# Side-chain preferences at a nanobody interface with the ribonuclease P protein

An arginine on a helix of the ribonuclease P protein component from Leptotrichiaceae meets the starting nanobody in two ways: it forms a hydrogen bond with the backbone of the CDR3 loop, and it lies against one of that loop's aromatic rings. The site around it comprises a helical surface, neighbouring strands and a loop. The structures and binding effects described here all come from computation, and none has been measured.

Target sequence: MEKLRKSKEFNRVYNKGKKLSGKYILIFEYNAKSQRLGFVASKKTGNSVYRSRAKRLLREAARLNIDLFRLDKEYVLVAKSIFKDKMKEIKYQDIEQDLKNIFKRKKNI

Starting nanobody: EVQLLESGGGEVQPGGSLRLSCAASGFIISKSLMSWYRQAPGKQREWVSHILSSGTKRYAESVKGRFTISRDNAKNTLYLQMSSLRAEDTAVYYCARLDVSTDFFRNVWGQGTLVTVKP

Predicted complex (target, then binder):
Amino acid sequence: MEKLRKSKEFNRVYNKGKKLSGKYILIFEYNAKSQRLGFVASKKTGNSVYRSRAKRLLREAARLNIDLFRLDKEYVLVAKSIFKDKMKEIKYQDIEQDLKNIFKRKKNI
Amino acid sequence: EVQLLESGGGEVQPGGSLRLSCAASGFIISKSLMSWYRQAPGKQREWVSHILSSGTKRYAESVKGRFTISRDNAKNTLYLQMSSLRAEDTAVYYCARLDVSTDFFRNVWGQGTLVTVKP
């Protein structure tokens, strides 16, 4: 039952959220009363093994850099289709740096 | 049920020290990302410090060198040692656990403890 309700929780951020785009990561953010982070890898990122690895990389980068995320927003981090073509080449550090770059550009605006 | 109970707040003179405690129940603190946040009147709640399950510690630039985060795994308790306190450190301090056990990351919060640095 808990898993069925999670798709509804993403709809607001997807449909109404602001998009912030990096090389590997697309971030949707939406104003909220409390922080929450969701992670998505669609079939565009590859098979289930590829999708699981992509989600794990996003989760770890966000976890180790949780201080970059505002408390008054909800976020959905989406693995971009570049993962399908470059899965062997993508390392954690690439994802972490991409995440940091996205937030650095936002801060400068 | 996950619960976080902060204590140790109070009034202190500038340059003084306080030690905040956060007693945790319903989970193992050493297996979690634990944080301190604070909220001054009229301001947004801001990150102060966190400690990873590995023991790696990070600090906001505004408190680096003055505050030390630590934990006692046997007591399942998180600490924030604050020294060289300034007026701008006046805030309600919150303990937080980052819940990563589901598909969503979210914070679980304590009730907060007030720290007042008198001018």

Residues are numbered sequentially along each chain, without an antibody numbering scheme. In the starting model, CDR3 reaches this arginine, target R59, and pairs with the backbone of target L37. CDR1 and CDR2 meet target R63, L64, I66 and D67, while the framework covers the target loop from R70 to D72. Every mutation is in the binder, and each mutant is compared with the working design, the best obtained up to that point.

## CDR3 between strand and helix

The mutation F105W enlarges a ring that rests against target L37, F39, R59, A62 and R63, at the position whose backbone bonds to that of L37. It renders the binder less potent in predicted binding. Tryptophan keeps the backbone bond but gives up packing against target L37 and A62, and binder V100 loses its hydrogen bond to target R59. The larger ring probably fits less well and disturbs the adjoining loop.

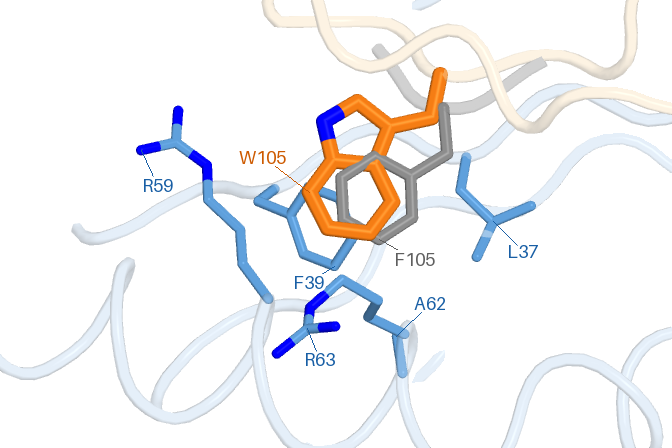
F105W beside target L37, F39, R59, A62 and R63, with the old side chain in gray, the new one in orange and target residues in blue. Here and below, any dashes link polar atoms that lie close in one sampled model; the description keeps to bonds found in a majority of the models.

F105Y adds only a hydroxyl to the same ring between strand and helix. In the prediction, it seems to hurt binding severely. No reliable binding arrangement emerges, so the cause is uncertain, although a polar tip may be difficult to accommodate in this space.

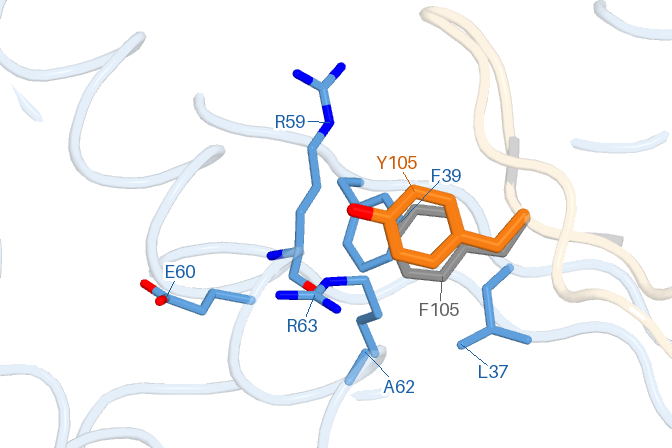
F105Y with target L37, F39, R59, E60, A62 and R63.

## The helical face

H50S and R58Q alter CDR2 together. Binder H50 only grazes target I66 and D67, whereas binder R58 forms a salt bridge with target D67 and a hydrogen bond to the backbone of target L64. As modelled, the pair appears to weaken binding. The mutant cannot be placed with confidence. Losing the positive charge opposite the aspartate is a plausible cause, but the two mutations are not separated.

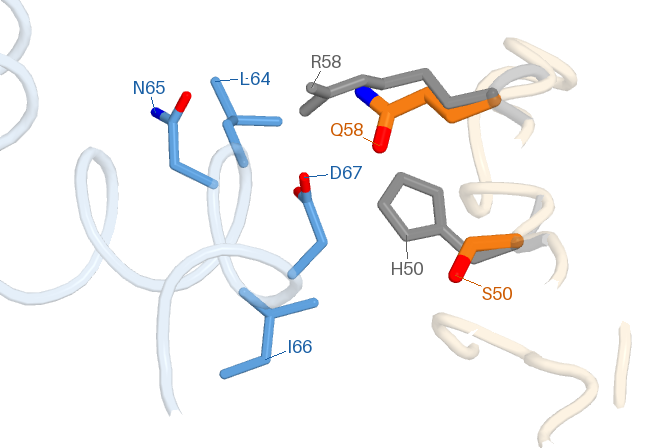
R58Q and H50S, overlaid on the earlier design's pose, near target L64, N65, I66 and D67.

V100Y replaces a small CDR3 residue whose backbone bonds to target R59. Were the binder to take on this mutation, the expected result would be a large loss of binding. The model settles on no dependable complex. Since tyrosine could in principle make the same backbone bond, its bulky ring may be what suits the position poorly.

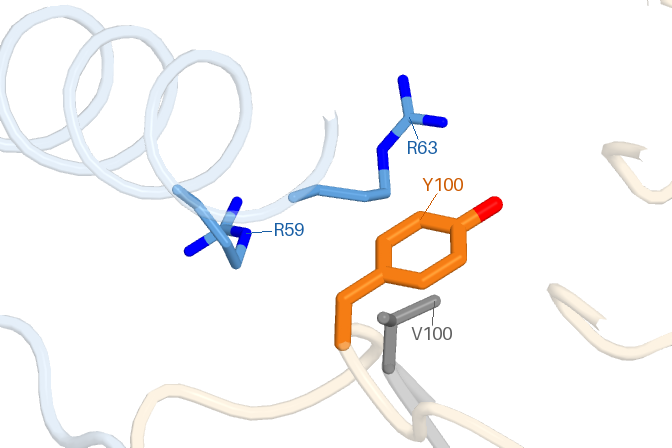
V100Y beside target R59 and R63.

L33W and H50Y place larger aromatic groups where binder L33 lies against target R63 and I66, and binder H50 brushes target I66 and D67. Their computed effect is strongly unfavorable for binding. With no trustworthy pose to inspect, crowding against the helix is only a conjecture, and either mutation could be responsible.

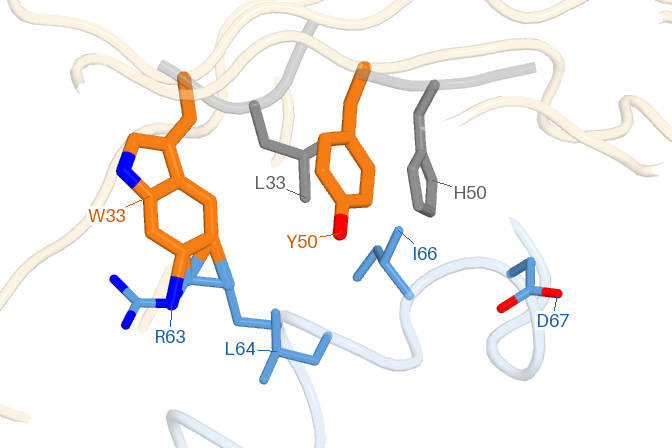
L33W and H50Y with target R63, L64, I66 and D67.

## The strand side of CDR3

The mutant combining R58N, F104N and R106W changes the binder's salt-bridge partner for target D67, a ring that contacts target F10 and R36, and an arginine that skims target Q35 and R36. What the combination does is sharply reduce predicted binding. Its placement is unresolved. The lost charge pair and aromatic packing may both contribute, and the part played by tryptophan is unknown.

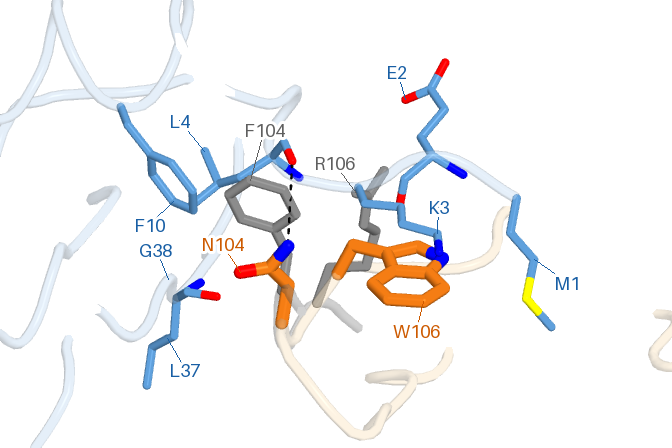
F104N and R106W near target residues M1 to L4, F10, L37 and G38.

F104S alone exchanges the ring lying against target F10 and R36 for a small polar group. It renders the binder far less potent in the calculation. Again no convincing complex forms, which suggests that the ring helps to seat this version of CDR3.

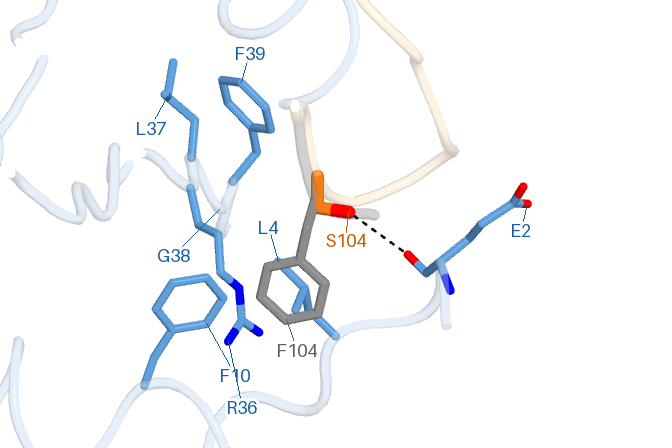
F104S with target L4, F10 and R36 to F39.

F104G removes that side chain entirely, and with it the surface offered to target F10 and R36. Judged by the model, it seems to hurt binding. Glycine makes only glancing contact with target L37 and F39, and the bond from binder V100 to target R59 disappears. The loop may be less well supported, though the contacts do not explain why glycine costs less than serine. The starting sequence remains the working design.

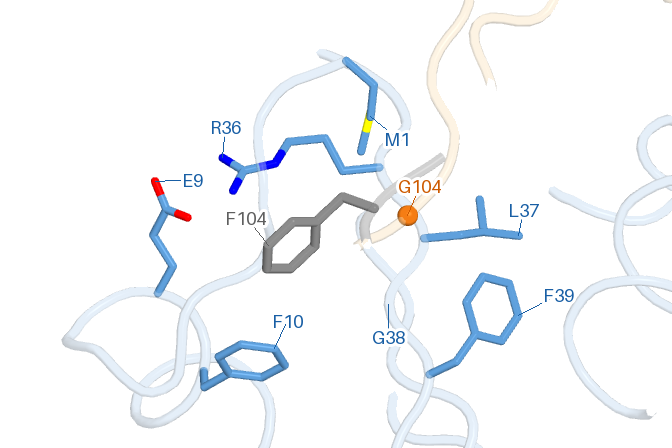
F104G with target E9, F10 and R36 to F39.

## Charged residues of the helix and the adjoining loop positions

K57T and V100E change a lysine with no persistent target contact and the valine whose backbone bonds to target R59. Together they appear to help predicted binding, and this mutant becomes the working design. Binder E100 retains the backbone bond and adds both packing and a salt bridge with target R63. Meanwhile, binder Q44 loses its hydrogen bonds to target R70 and D72, and binder F105 its contact with target A62. The new charge pair is the likeliest source of the gain, although a contribution from K57T cannot be excluded.

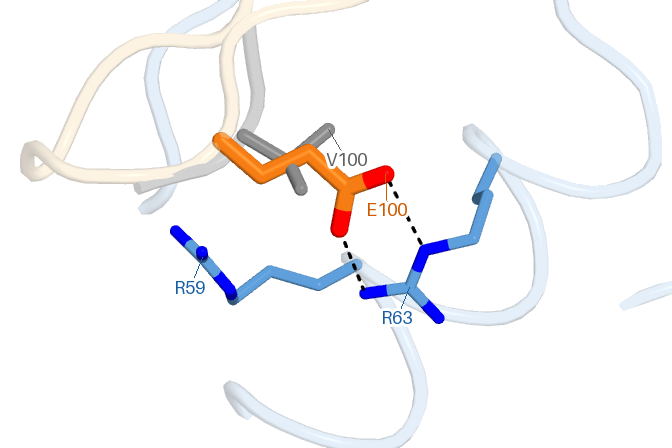
V100E beside target R59 and R63.

F104G now recurs in this background, where the phenylalanine touches target L4 and R36. Were the binder to adopt it, the predicted result would be essentially no change in binding, and it is not carried forward. Glycine scarcely reaches target L37, F39 and R59, but binder Q44 recovers its bonds to target R70 and D72, and the backbone of binder S101 gains one to target R59. These may offset the missing ring, whose value appears to depend on the surrounding sequence.

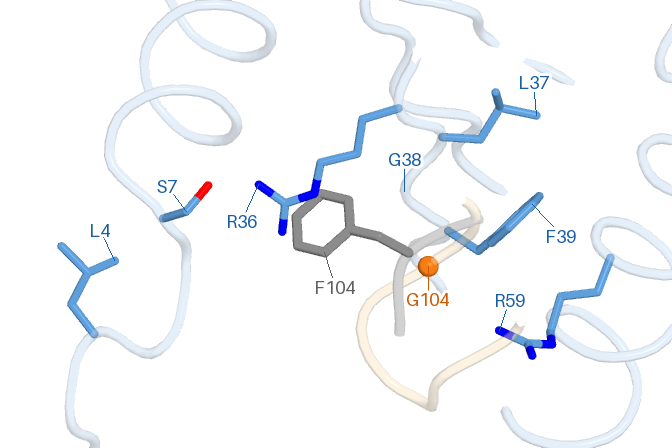
F104G with target L4, S7, R36 to F39 and R59.

R58K preserves the charge of the arginine that engages target D67 and the backbone of target L64. Its computed effect is favorable for binding, and it enters the working design. Lysine keeps the salt bridge and packs against target D67, while the bond to L64 is lost. That bond therefore seems dispensable, and the shorter cation may fit the aspartate better.

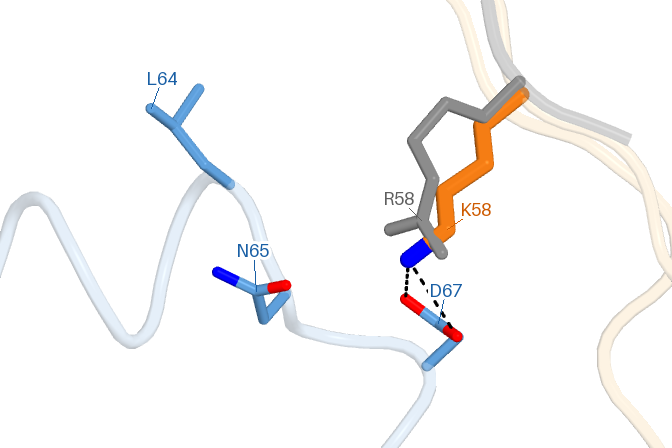
R58K with target L64, N65 and D67.

## CDR3 and its nonpolar surroundings

F105L substitutes an aliphatic side chain for the ring, which in this working design contacts target L37, F39, R59, A62 and R63. What the mutation does is reduce modelled binding. Leucine retains all those partners and the backbone bond to target L37, and binder L98 gains contact with target R63. The contacts thus leave the loss unexplained; a flat ring may simply fill the space better.

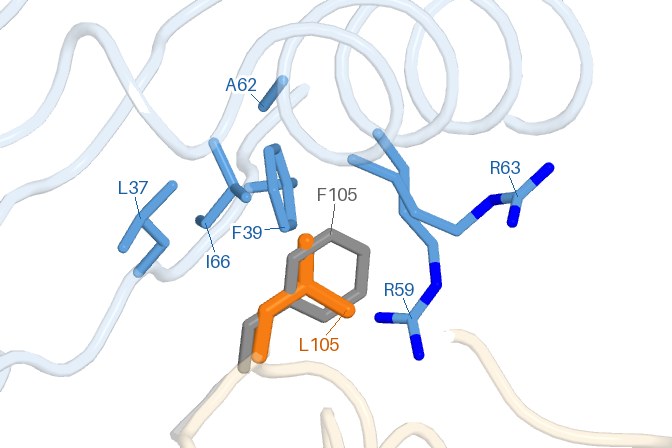
F105L among target L37, F39, R59, A62, R63 and I66.

L33W, H50I and F105D together alter the leucine against target R63 and I66, the histidine at the margin of target L64, I66 and D67, and the ring between strand and helix. They are predicted to render the binder much less potent. No pose is well defined. A carboxylate in place of the packed ring is probably costly, but L33W also appeared in an earlier weakened mutant and may share responsibility.

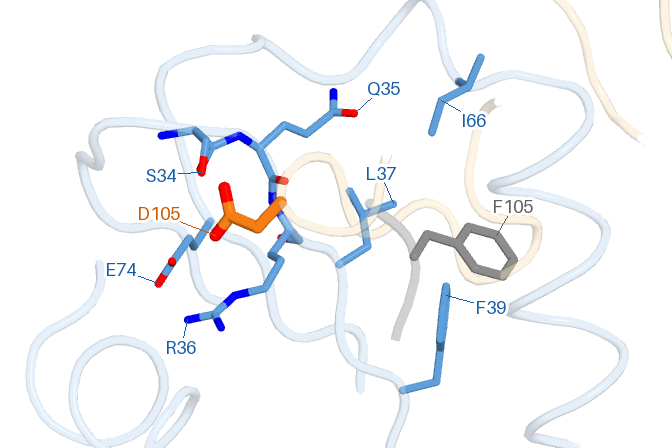
F105D, superimposed on the earlier design's pose, near target Q35, R36, L37, F39 and I66.

T102P introduces proline at a position in slight contact with target R59. By prediction it seems not to matter for binding, and the working design is unchanged. The proline backbone accepts a hydrogen bond from target R59, while binder F104 loses its packing against target F10, so gain and loss may cancel.

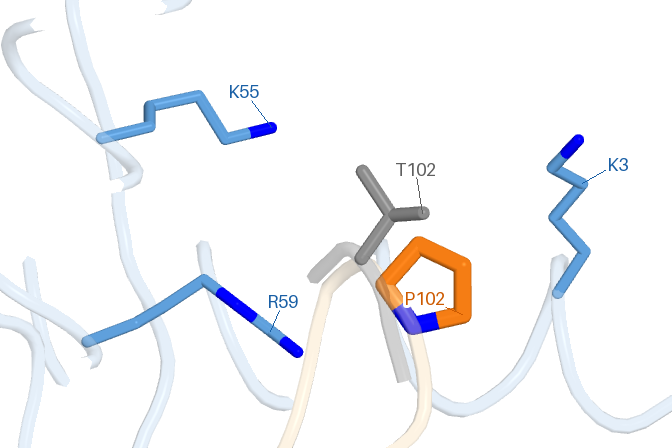
T102P with target K3, K55 and R59.

T102P is next combined with F104A and N107F. Beforehand, binder T102 lightly touches target R59, binder F104 rests on target F10, and binder N107 only just reaches target Q35 and L71. In the model the set seems to help binding, and all three mutations pass into the working design. Binder P102 bonds through its backbone to target R59, A104 skims target R36 to F39, and F107 settles against target I66 and L71. Binder W109 also gains packing and a hydrogen bond with target Q35. Because proline alone is neutral, the new hydrophobic contact at binder position 107 is an attractive explanation, but no mutant isolates it.

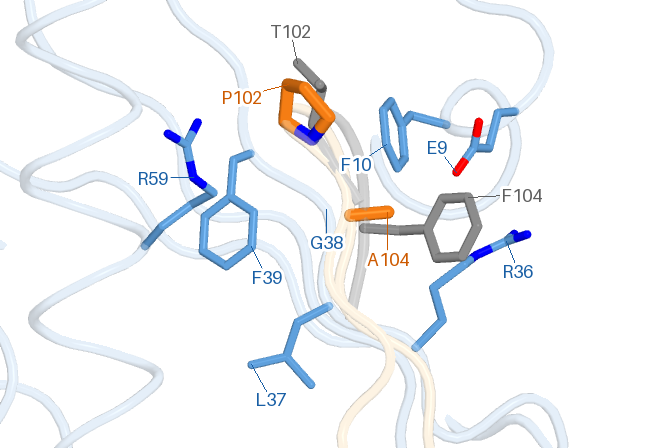
F104A and T102P with target F10, R36 to F39 and R59.

## CDR3 along the basic helix and the strand edge

E100D, P102L and F105Y change, respectively, the glutamate paired with target R63, the proline bonded to target R59 and the ring beside target L37, F39 and A62. Were the binder to take on all three, a large loss of binding would be expected. Binder D100 and L102 both make backbone bonds to target R59, but the salt bridge to R63 is gone. Binder Y105 bonds to the backbone of target R59 and no longer packs against A62. Binder D103 loses its backbone pairing with target F39 and bonds to R59 instead, while binder F107 replaces W109 against target Q35. A shorter acid and a longer ring may together shift the loop away from the strand.

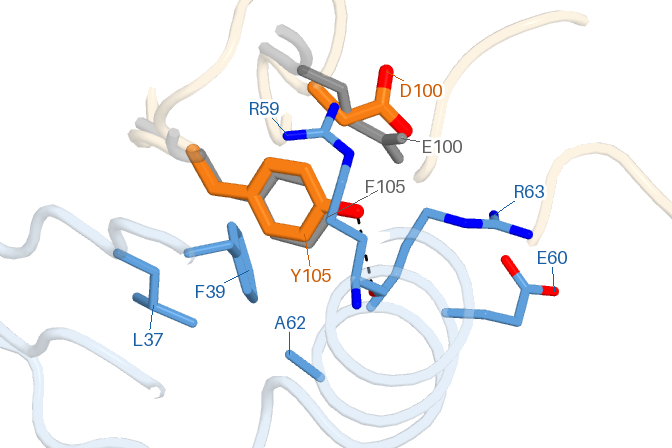
F105Y and E100D with target L37, F39, R59, E60, A62 and R63.

L98S and E100D shorten the leucine that contacts target I66 and the glutamate that pairs with target R63. The predicted effect is highly unfavorable for binding. No secure placement is found. Serine offers little nonpolar surface, and aspartate may fall short of the arginine, although E100D is never examined alone.

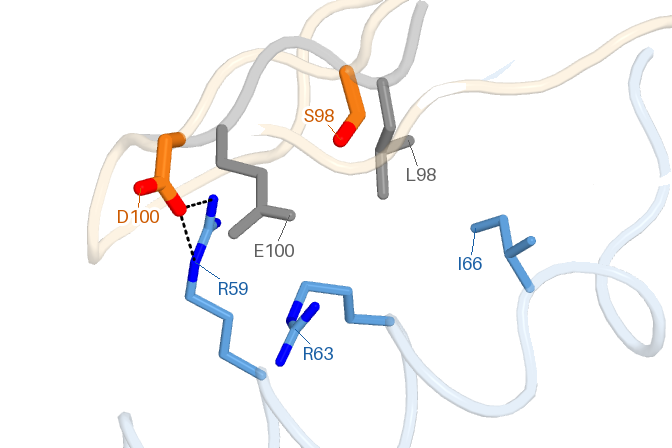
E100D and L98S beside target R59, R63 and I66.

K58G, D103F and A104I replace the lysine paired with target D67, an aspartate that forms a salt bridge with target K55 and a backbone bond with target F39, and the alanine skirting the target strand. What they do, in sum, is greatly reduce computed binding. Both salt bridges vanish, although binder F103 keeps the backbone bond and I104 packs against target R36. Binder S101 gains a backbone bond to target R59, and binder F107 again takes over from W109 at target Q35. The new contacts probably cannot repay the lost charge pairs.

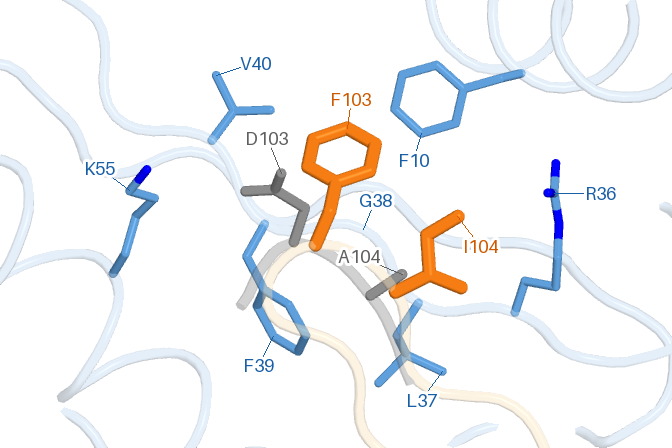
D103F and A104I with target F10, R36 to V40 and K55.

F105D alone puts a short acid in place of the ring surrounded by target L37, F39, R59, A62 and R63. It renders the binder far less potent in predicted binding, and no credible complex is obtained. Despite the flanking arginines, this space appears to call for nonpolar packing.

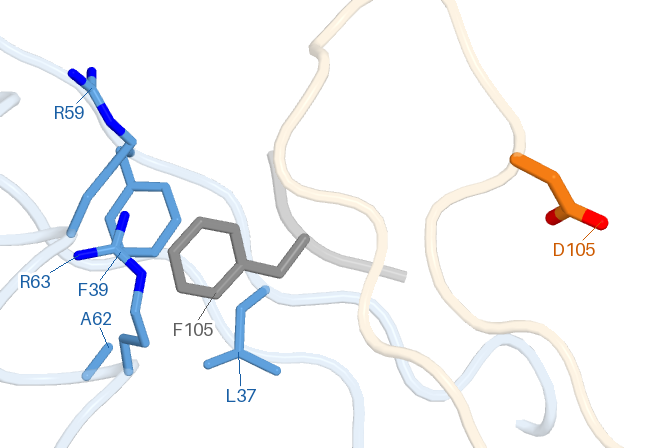
F105D, laid over the earlier design's pose, among target L37, F39, R59, A62 and R63.

## The interface as a whole

The best design carries K57T, R58K, V100E, T102P, F104A and N107F. It is predicted to bind far better than the starting nanobody, and its interface is modelled with confidence.

Final sequence: EVQLLESGGGEVQPGGSLRLSCAASGFIISKSLMSWYRQAPGKQREWVSHILSSGTTKYAESVKGRFTISRDNAKNTLYLQMSSLRAEDTAVYYCARLDESPDAFRFVWGQGTLVTVKP

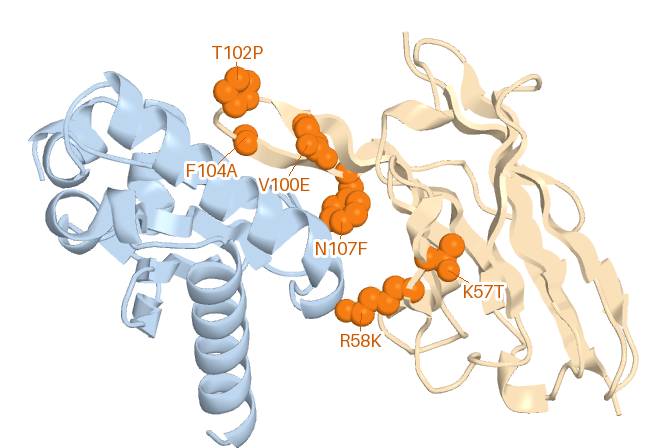
The whole final complex, with the target in pale blue, the binder in pale orange and side chains that differ from the start as orange spheres.

The predictions favor a binder that holds phenylalanine at position 105, between the target's strand and helix, with the backbones of binder residues 103 and 105 paired to target F39 and L37. Around this centre they favor complementary charges: binder E100 opposite target R63, binder D103 opposite target K55, and binder K58, in preference to arginine, opposite target D67. Nonpolar side chains at binder positions 33, 98 and 107 cover target I66, and binder F107 joins framework residues Y37, R45 and W109 around target L71. Apart from F105 and the choice of lysine at 58, these preferences rest largely on modelled contacts and combined mutations.

Binder position 102 accepts proline, and position 104 tolerates a small residue in the backgrounds containing T57 and E100, though not in the starting one. The predictions disfavor a larger, polar, charged or aliphatic replacement for F105, as well as tyrosine at 100. With less certainty, they also argue against tryptophan at 33, serine at 98, shortening E100 to aspartate, and removing the charges at 58 and 103.